User: The target is FliS, a flagellar secretion chaperone from Eubacteriales, and the binder is an 88-residue minibinder.

Target sequence: MGLANPYLQYQHNAVQSANPGDLVIMLFDGLIKYLKIAINAIEENDISNSNNALVRSQDIIDYLNNTLDMQFELSRNLSSLYDFMKGQLISANIKKETELVEEVLGLAAEMRDTWRQALQLAKTQE

Starting binder: MPESAVAVLIKSLARAADSGDPERYREYLEVLLRLAEMQVRYAIRRARDEGDPELAREKLAEAAPYINDLRRALREVDRLEREQRRRR

This is the structural model for those sequences.
């Protein structure tokens, strides 16, 4: 096996052994981590680290998007949010602007908090 | 292939609807409504940033029936809870 994204390696193991909702939360935590790294790298004019962090962020968004079951209306709503996030991160990487990354960070945190609430409700039901 | 988080959420909503537990059903409907409203908010922002007001109008028209359905379901839950209180 070649050099794999460590975050994707971790998530592969979690998917095989854990609740799918816990995987979504871990993906959002990883996304938030890389977005913060990207903001710091842009502020320090560290082009290599900012590009790497933004590419990792896009990989996580792609993974989230690929796990959607498009037969559900909720999945179309989520895909639209993921498309927005990816577009903004591509623009942020080109322009090296923290404001665009901060916007995506806020949305990611809001989505994670919403999923956490929903999954906590599911756990208390079963 | 593991079951998606969306599938888990939708199954939990269906179970809550079948159980007659209006508080849990309300909580799930509120999550769905919050996500739909986020989608609209950011679609409008995207359309404005790209200078495409027709995109915003299209996304609102797409989302409005879904949001209206969720709001109608929330009103029905309110009605059921009021009926439960009246039986006392």

What is the site like?

Expert: It is mostly helical. The target's Leu74, Leu81, Phe84, Leu107, Met111 and Trp115 form a hydrophobic surface, bordered by polar residues such as Asn77, Glu110 and Gln117. The binder meets it mainly with its first two helices. Every effect described here comes from scoring a predicted structure, and none has been confirmed by experiment.

User: What happens with valine in place of Arg24 and arginine in place of Met38, both in the binder's second helix?

Expert: The modelled interface deteriorates. Arg24 normally hydrogen-bonds to the target's Thr124 and Leu121 backbone, while Met38 lies against Leu81, Leu107 and Met111. The mutant cannot be placed reliably, but a charge in that oily patch is a plausible cost. The starting design remains the incumbent, the best so far.

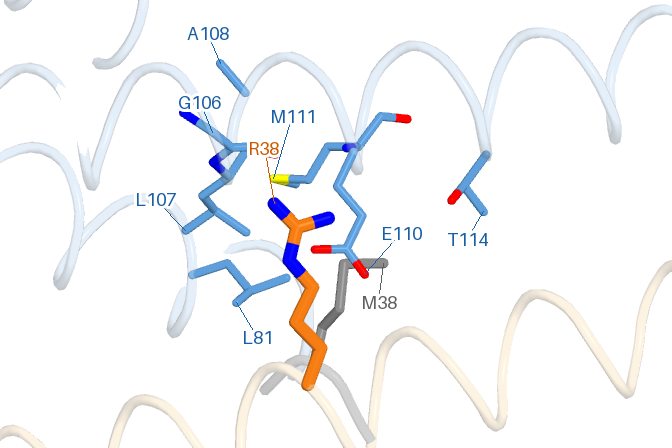
Arginine in place of Met38, overlaid on the earlier pose near Leu81, Leu107 and Met111, with the old side chain gray, the new orange and the target's residues blue. Only one of the repeated predictions is pictured each time, with dashes for its possible hydrogen bonds; some don't hold up in repeat predictions, and the text doesn't count them.

User: And methionine in place of Ala16, in the first helix, with phenylalanine in place of Met38?

Expert: That is a large predicted loss, with no dependable pose. Ala16 only grazes the target's Gln125. Phenylalanine keeps position 38 hydrophobic, but a rigid ring may not fit where flexible methionine does.

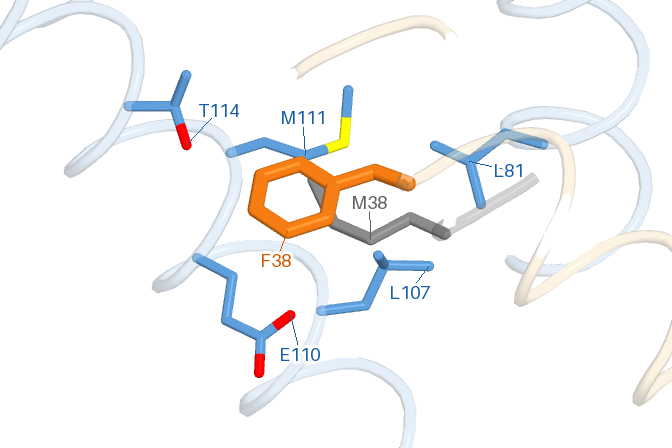
Phenylalanine in place of Met38, with the target's Leu81, Leu107 and Met111.

User: How about asparagine in place of Ala16 and histidine in place of Arg34?

Expert: Computed binding goes down sharply, and the binder's placement becomes uncertain. Arg34, in the second helix, rests on the target's Thr114 and hydrogen-bonds to Gln117. Histidine may lack the reach, though asparagine could also unsettle the first helix.

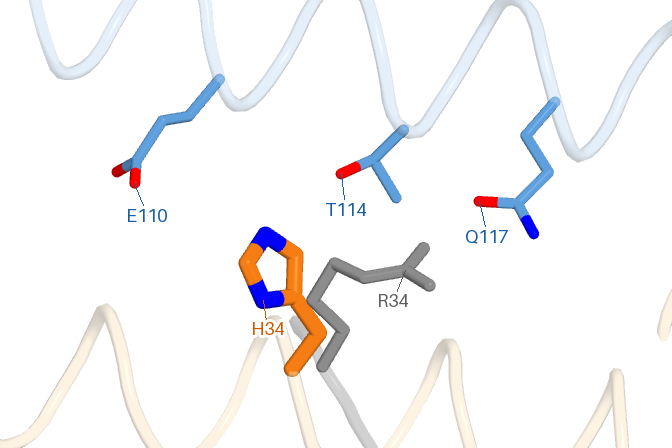
Histidine in place of Arg34, with the target's Thr114 and Gln117.

User: Further along the second helix, what about glutamine in place of Arg41 and arginine in place of Tyr42?

Expert: The pair is predicted to be strongly deleterious. Arg41 forms a salt bridge with the target's Glu110, and Tyr42 covers Leu81, Phe84 and Leu107. No trustworthy pose emerges, but removing the bridge's positive charge and putting a charge on hydrophobic surface could each hurt.

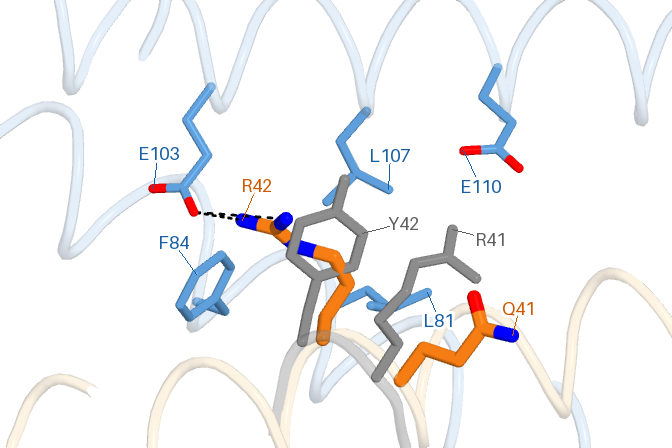
Glutamine in place of Arg41 and arginine in place of Tyr42, with the target's Phe84, Leu107 and Glu110.

User: What does methionine in place of Val6 do alongside tyrosine in place of Arg34?

Expert: The modelled interface deteriorates greatly, leaving the pose unresolved. Val6, in the first helix, nestles against the target's Phe72, Leu74 and Trp115, where a longer chain may be crowded. Tyrosine may also be a poor substitute for arginine beside Gln117.

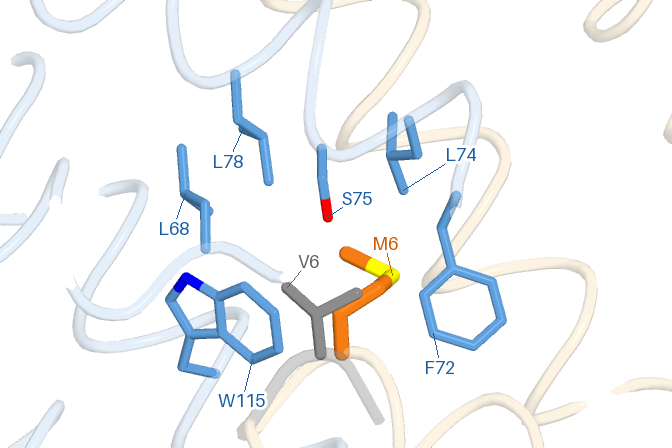
Methionine in place of Val6, with the target's Phe72, Leu74 and Trp115.

User: And serine in place of Glu3 with glutamate in place of Arg46?

Expert: They are predicted to be neutral, so the incumbent stays. Position 3, in a loop, only brushes the target's Pro20 either way. Glutamate at 46 leans on Phe84 as arginine does, suggesting that this contact depends little on charge.

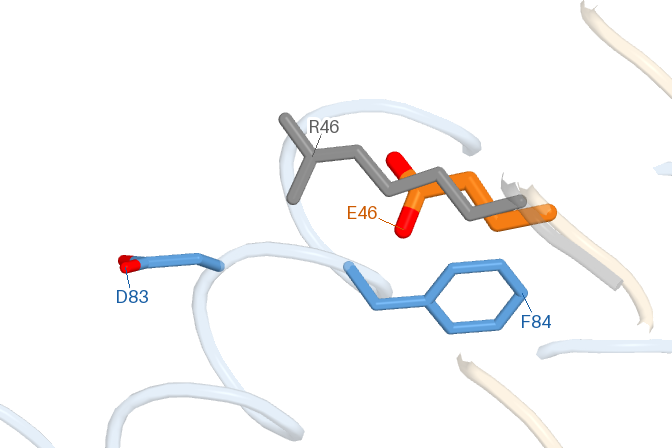
Glutamate in place of Arg46, with the target's Asp83 and Phe84.

User: What about leucine in place of Ile10 and serine in place of Asn68?

Expert: Computed binding is about the same. Leucine keeps isoleucine's contact with the target's Phe72 and also reaches Leu74, without evident benefit. Position 68, in the third helix, makes no consistent target contact with either residue.

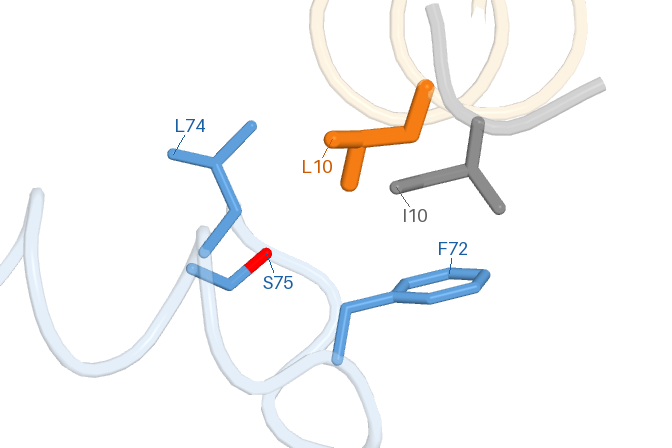
Leucine in place of Ile10, with the target's Phe72 and Leu74.

User: How does the mutant with leucine in place of Arg24 and tryptophan in place of Tyr42 fare?

Expert: There is no clear predicted gain or loss. Leucine gives up Arg24's hydrogen bonds and only skims the target's Leu121 and Gln125. Tryptophan keeps tyrosine's contacts and extends to Gln88 and Glu103. The effects may cancel, or both may be small.

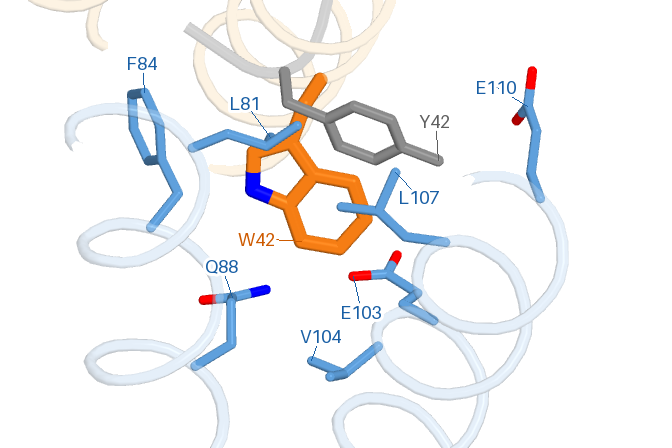
Tryptophan in place of Tyr42, with the target's Leu81, Phe84, Gln88 and Leu107.

User: Suppose we have lysine in place of Leu9 and methionine in place of Glu27?

Expert: Computed binding falls steeply, and no pose is convincing. Leu9 sits against the target's Trp115 and Ala118, and Glu27 against Leu121. Burying lysine's charge by Trp115 seems the likelier problem, though the changes are not tested apart.

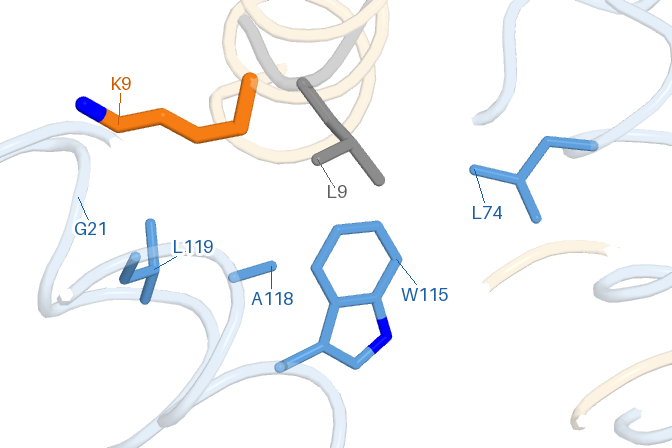
Lysine in place of Leu9, with the target's Trp115 and Ala118.

User: What of glycine in place of Ala7 and histidine in place of Gln39?

Expert: The modelled interface holds about level. Glycine nearly loses alanine's contact with the target's Phe72. Gln39, in the second helix, touches Asn77, Ser80 and Leu81; histidine leaves Asn77 but hydrogen-bonds to Ser80, while the binder's Tyr42 slips off Leu81. The incumbent stands.

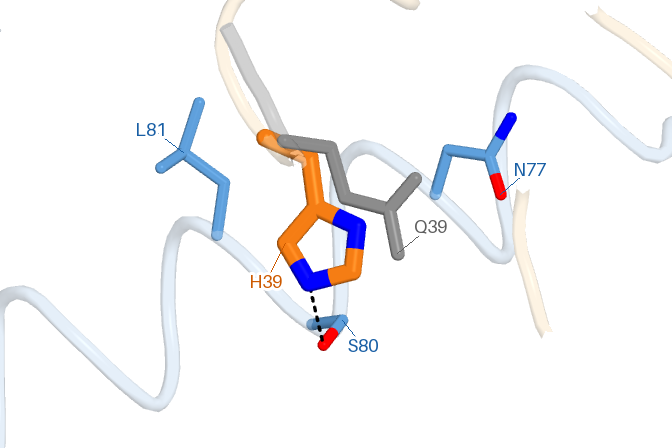
Histidine in place of Gln39, with the target's Asn77, Ser80 and Leu81.

User: And leucine in place of Arg41 with asparagine in place of Tyr66?

Expert: This brings a predicted loss, and the pose is uncertain. Leucine cannot form the salt bridge to the target's Glu110. Asparagine is probably too short to match Tyr66, which reaches Glu73 and Asn77 from the third helix.

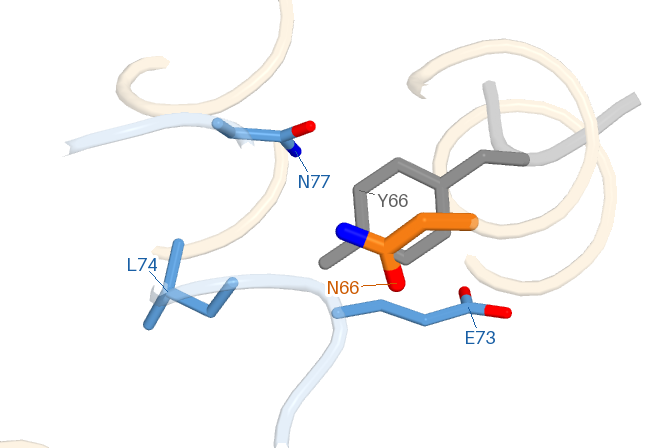
Asparagine in place of Tyr66, with the target's Glu73 and Asn77.

User: What if lysine in place of Glu3 accompanies histidine in place of Gln39?

Expert: Computed binding hardly moves. Lysine, like glutamate, has only a glancing contact with the target's Pro20. Histidine here keeps just Leu81, so its bond to Ser80 is not assured, and the binder's Arg46 leaves Phe84.

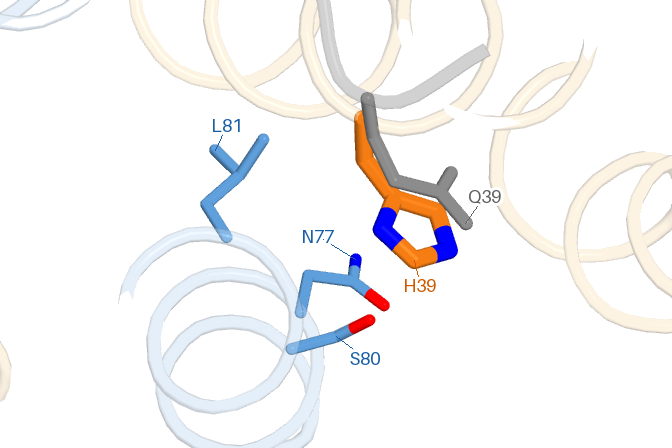
Histidine in place of Gln39, beside the target's Asn77, Ser80 and Leu81.

User: How about tyrosine in place of Ala16 and glutamine in place of Val31?

Expert: The combination is predicted to be neutral. Tyrosine gains a hydrogen bond to the target's Leu121 backbone. Glutamine keeps valine's contact with Ala118 and hydrogen-bonds to Gln117. However, the binder's Arg34 and Tyr28 lose their bonds to Gln117 and the Ala122 backbone, so this looks like an even trade.

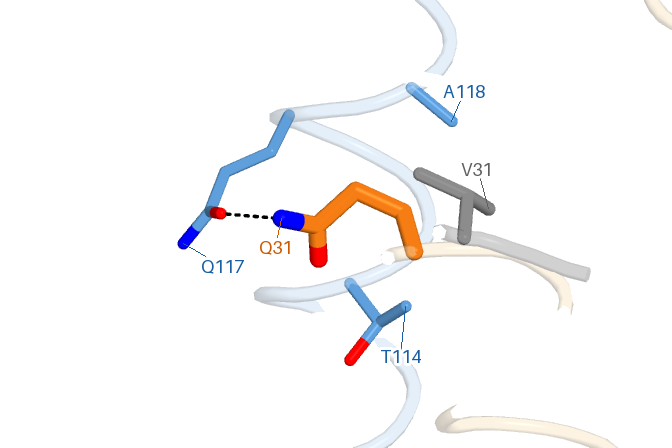
Glutamine in place of Val31, with the target's Gln117 and Ala118.

User: And histidine in place of Arg24 with leucine in place of Arg34?

Expert: The predicted loss is large, with no reliable placement. Leucine cannot hydrogen-bond to the target's Gln117, and histidine may fall short of Thr124. Suspicion falls more on position 34, since every mutant replacing that arginine fares badly, while one replacing Arg24 holds level.

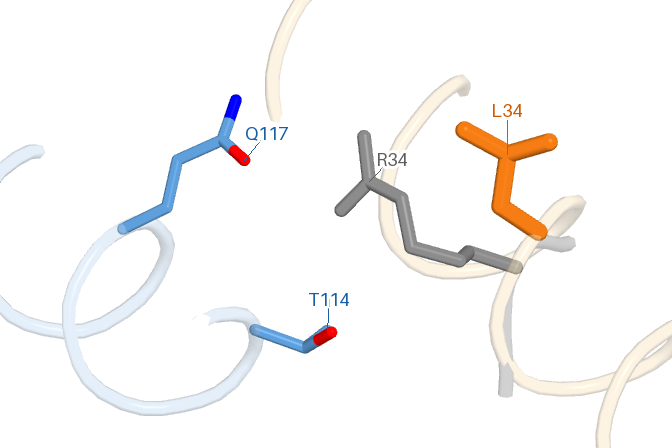
Leucine in place of Arg34, overlaid on the earlier pose near the target's Thr114 and Gln117.

User: What happens with leucine in place of Glu3 and phenylalanine in place of Leu35?

Expert: The modelled interface improves greatly, and this mutant becomes the incumbent. Leu35, midway along the second helix, touches the target's Leu74 and Thr114. Phenylalanine keeps those, adds Leu78, Met111 and Trp115, and its backbone hydrogen-bonds to Asn77. The binder's Gln39 also gains a bond to Ser80. Position 3 still just brushes Pro20, so the ring filling a hydrophobic pocket is the likely explanation, though no mutant isolates it.

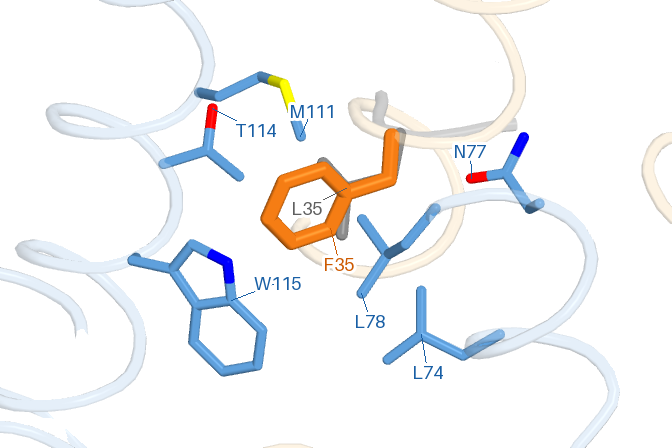
Phenylalanine in place of Leu35, with the target's Leu74, Leu78, Met111 and Trp115.

User: On that incumbent, what about isoleucine in place of Val8 and histidine in place of Gln39?

Expert: The pair is predicted to be beneficial and is carried forward. Isoleucine touches the target's Pro20, as valine does. Histidine keeps the hydrogen bond to Ser80 but gives up the one to Asn77 and the Leu81 contact. Elsewhere, the binder's Arg24 engages Leu121 and Thr124 more fully, Asp49 no longer sits near the like-charged Glu103, and Ala7 leaves Phe72. These contacts do not clearly explain the gain, and earlier mutants with His39 are neutral.

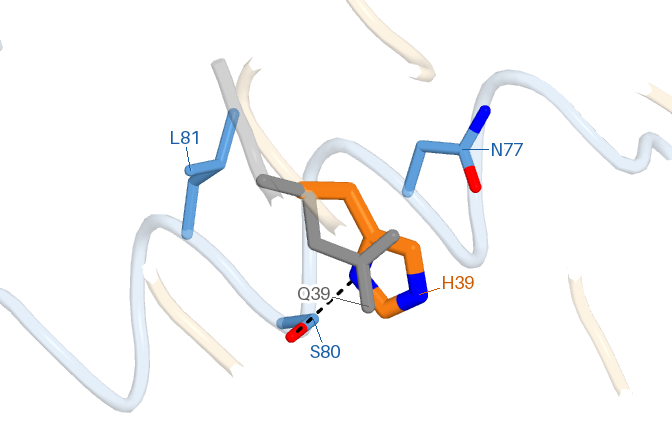
Histidine in place of Gln39, near the target's Asn77, Ser80 and Leu81.

User: Which design is best overall?

Expert: This last incumbent, carrying Leu3, Ile8, Phe35 and His39. Its modelled interface is confident and far better than the starting one.

Final binder: MPLSAVAILIKSLARAADSGDPERYREYLEVLLRFAEMHVRYAIRRARDEGDPELAREKLAEAAPYINDLRRALREVDRLEREQRRRR

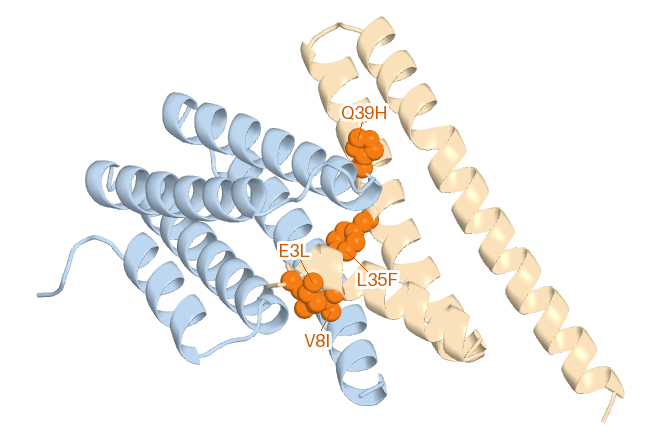
The whole final complex, with the target pale blue, the binder pale orange and the side chains that differ from the start as orange spheres.

User: So what does this target want from a binder?

Expert: Bearing in mind that all changes come in pairs, the predictions favor a hydrophobic center with polar edges. They favor phenylalanine at binder position 35, against the target's Leu74, Leu78, Met111 and Trp115, with flexible methionine at 38 and an aromatic ring at 42 over Phe84. In the first helix, Val6 and Leu9 supply aliphatic contacts with Trp115.

At the edges, they favor keeping Arg34 by the target's Gln117, Arg41 paired with Glu110, and a polar residue at 39 near Ser80. Binder positions 3, 46 and 68 appear tolerant. The predictions argue against charges at 9, 38 or 42, a rigid ring at 38, and replacing Arg34 or Arg41.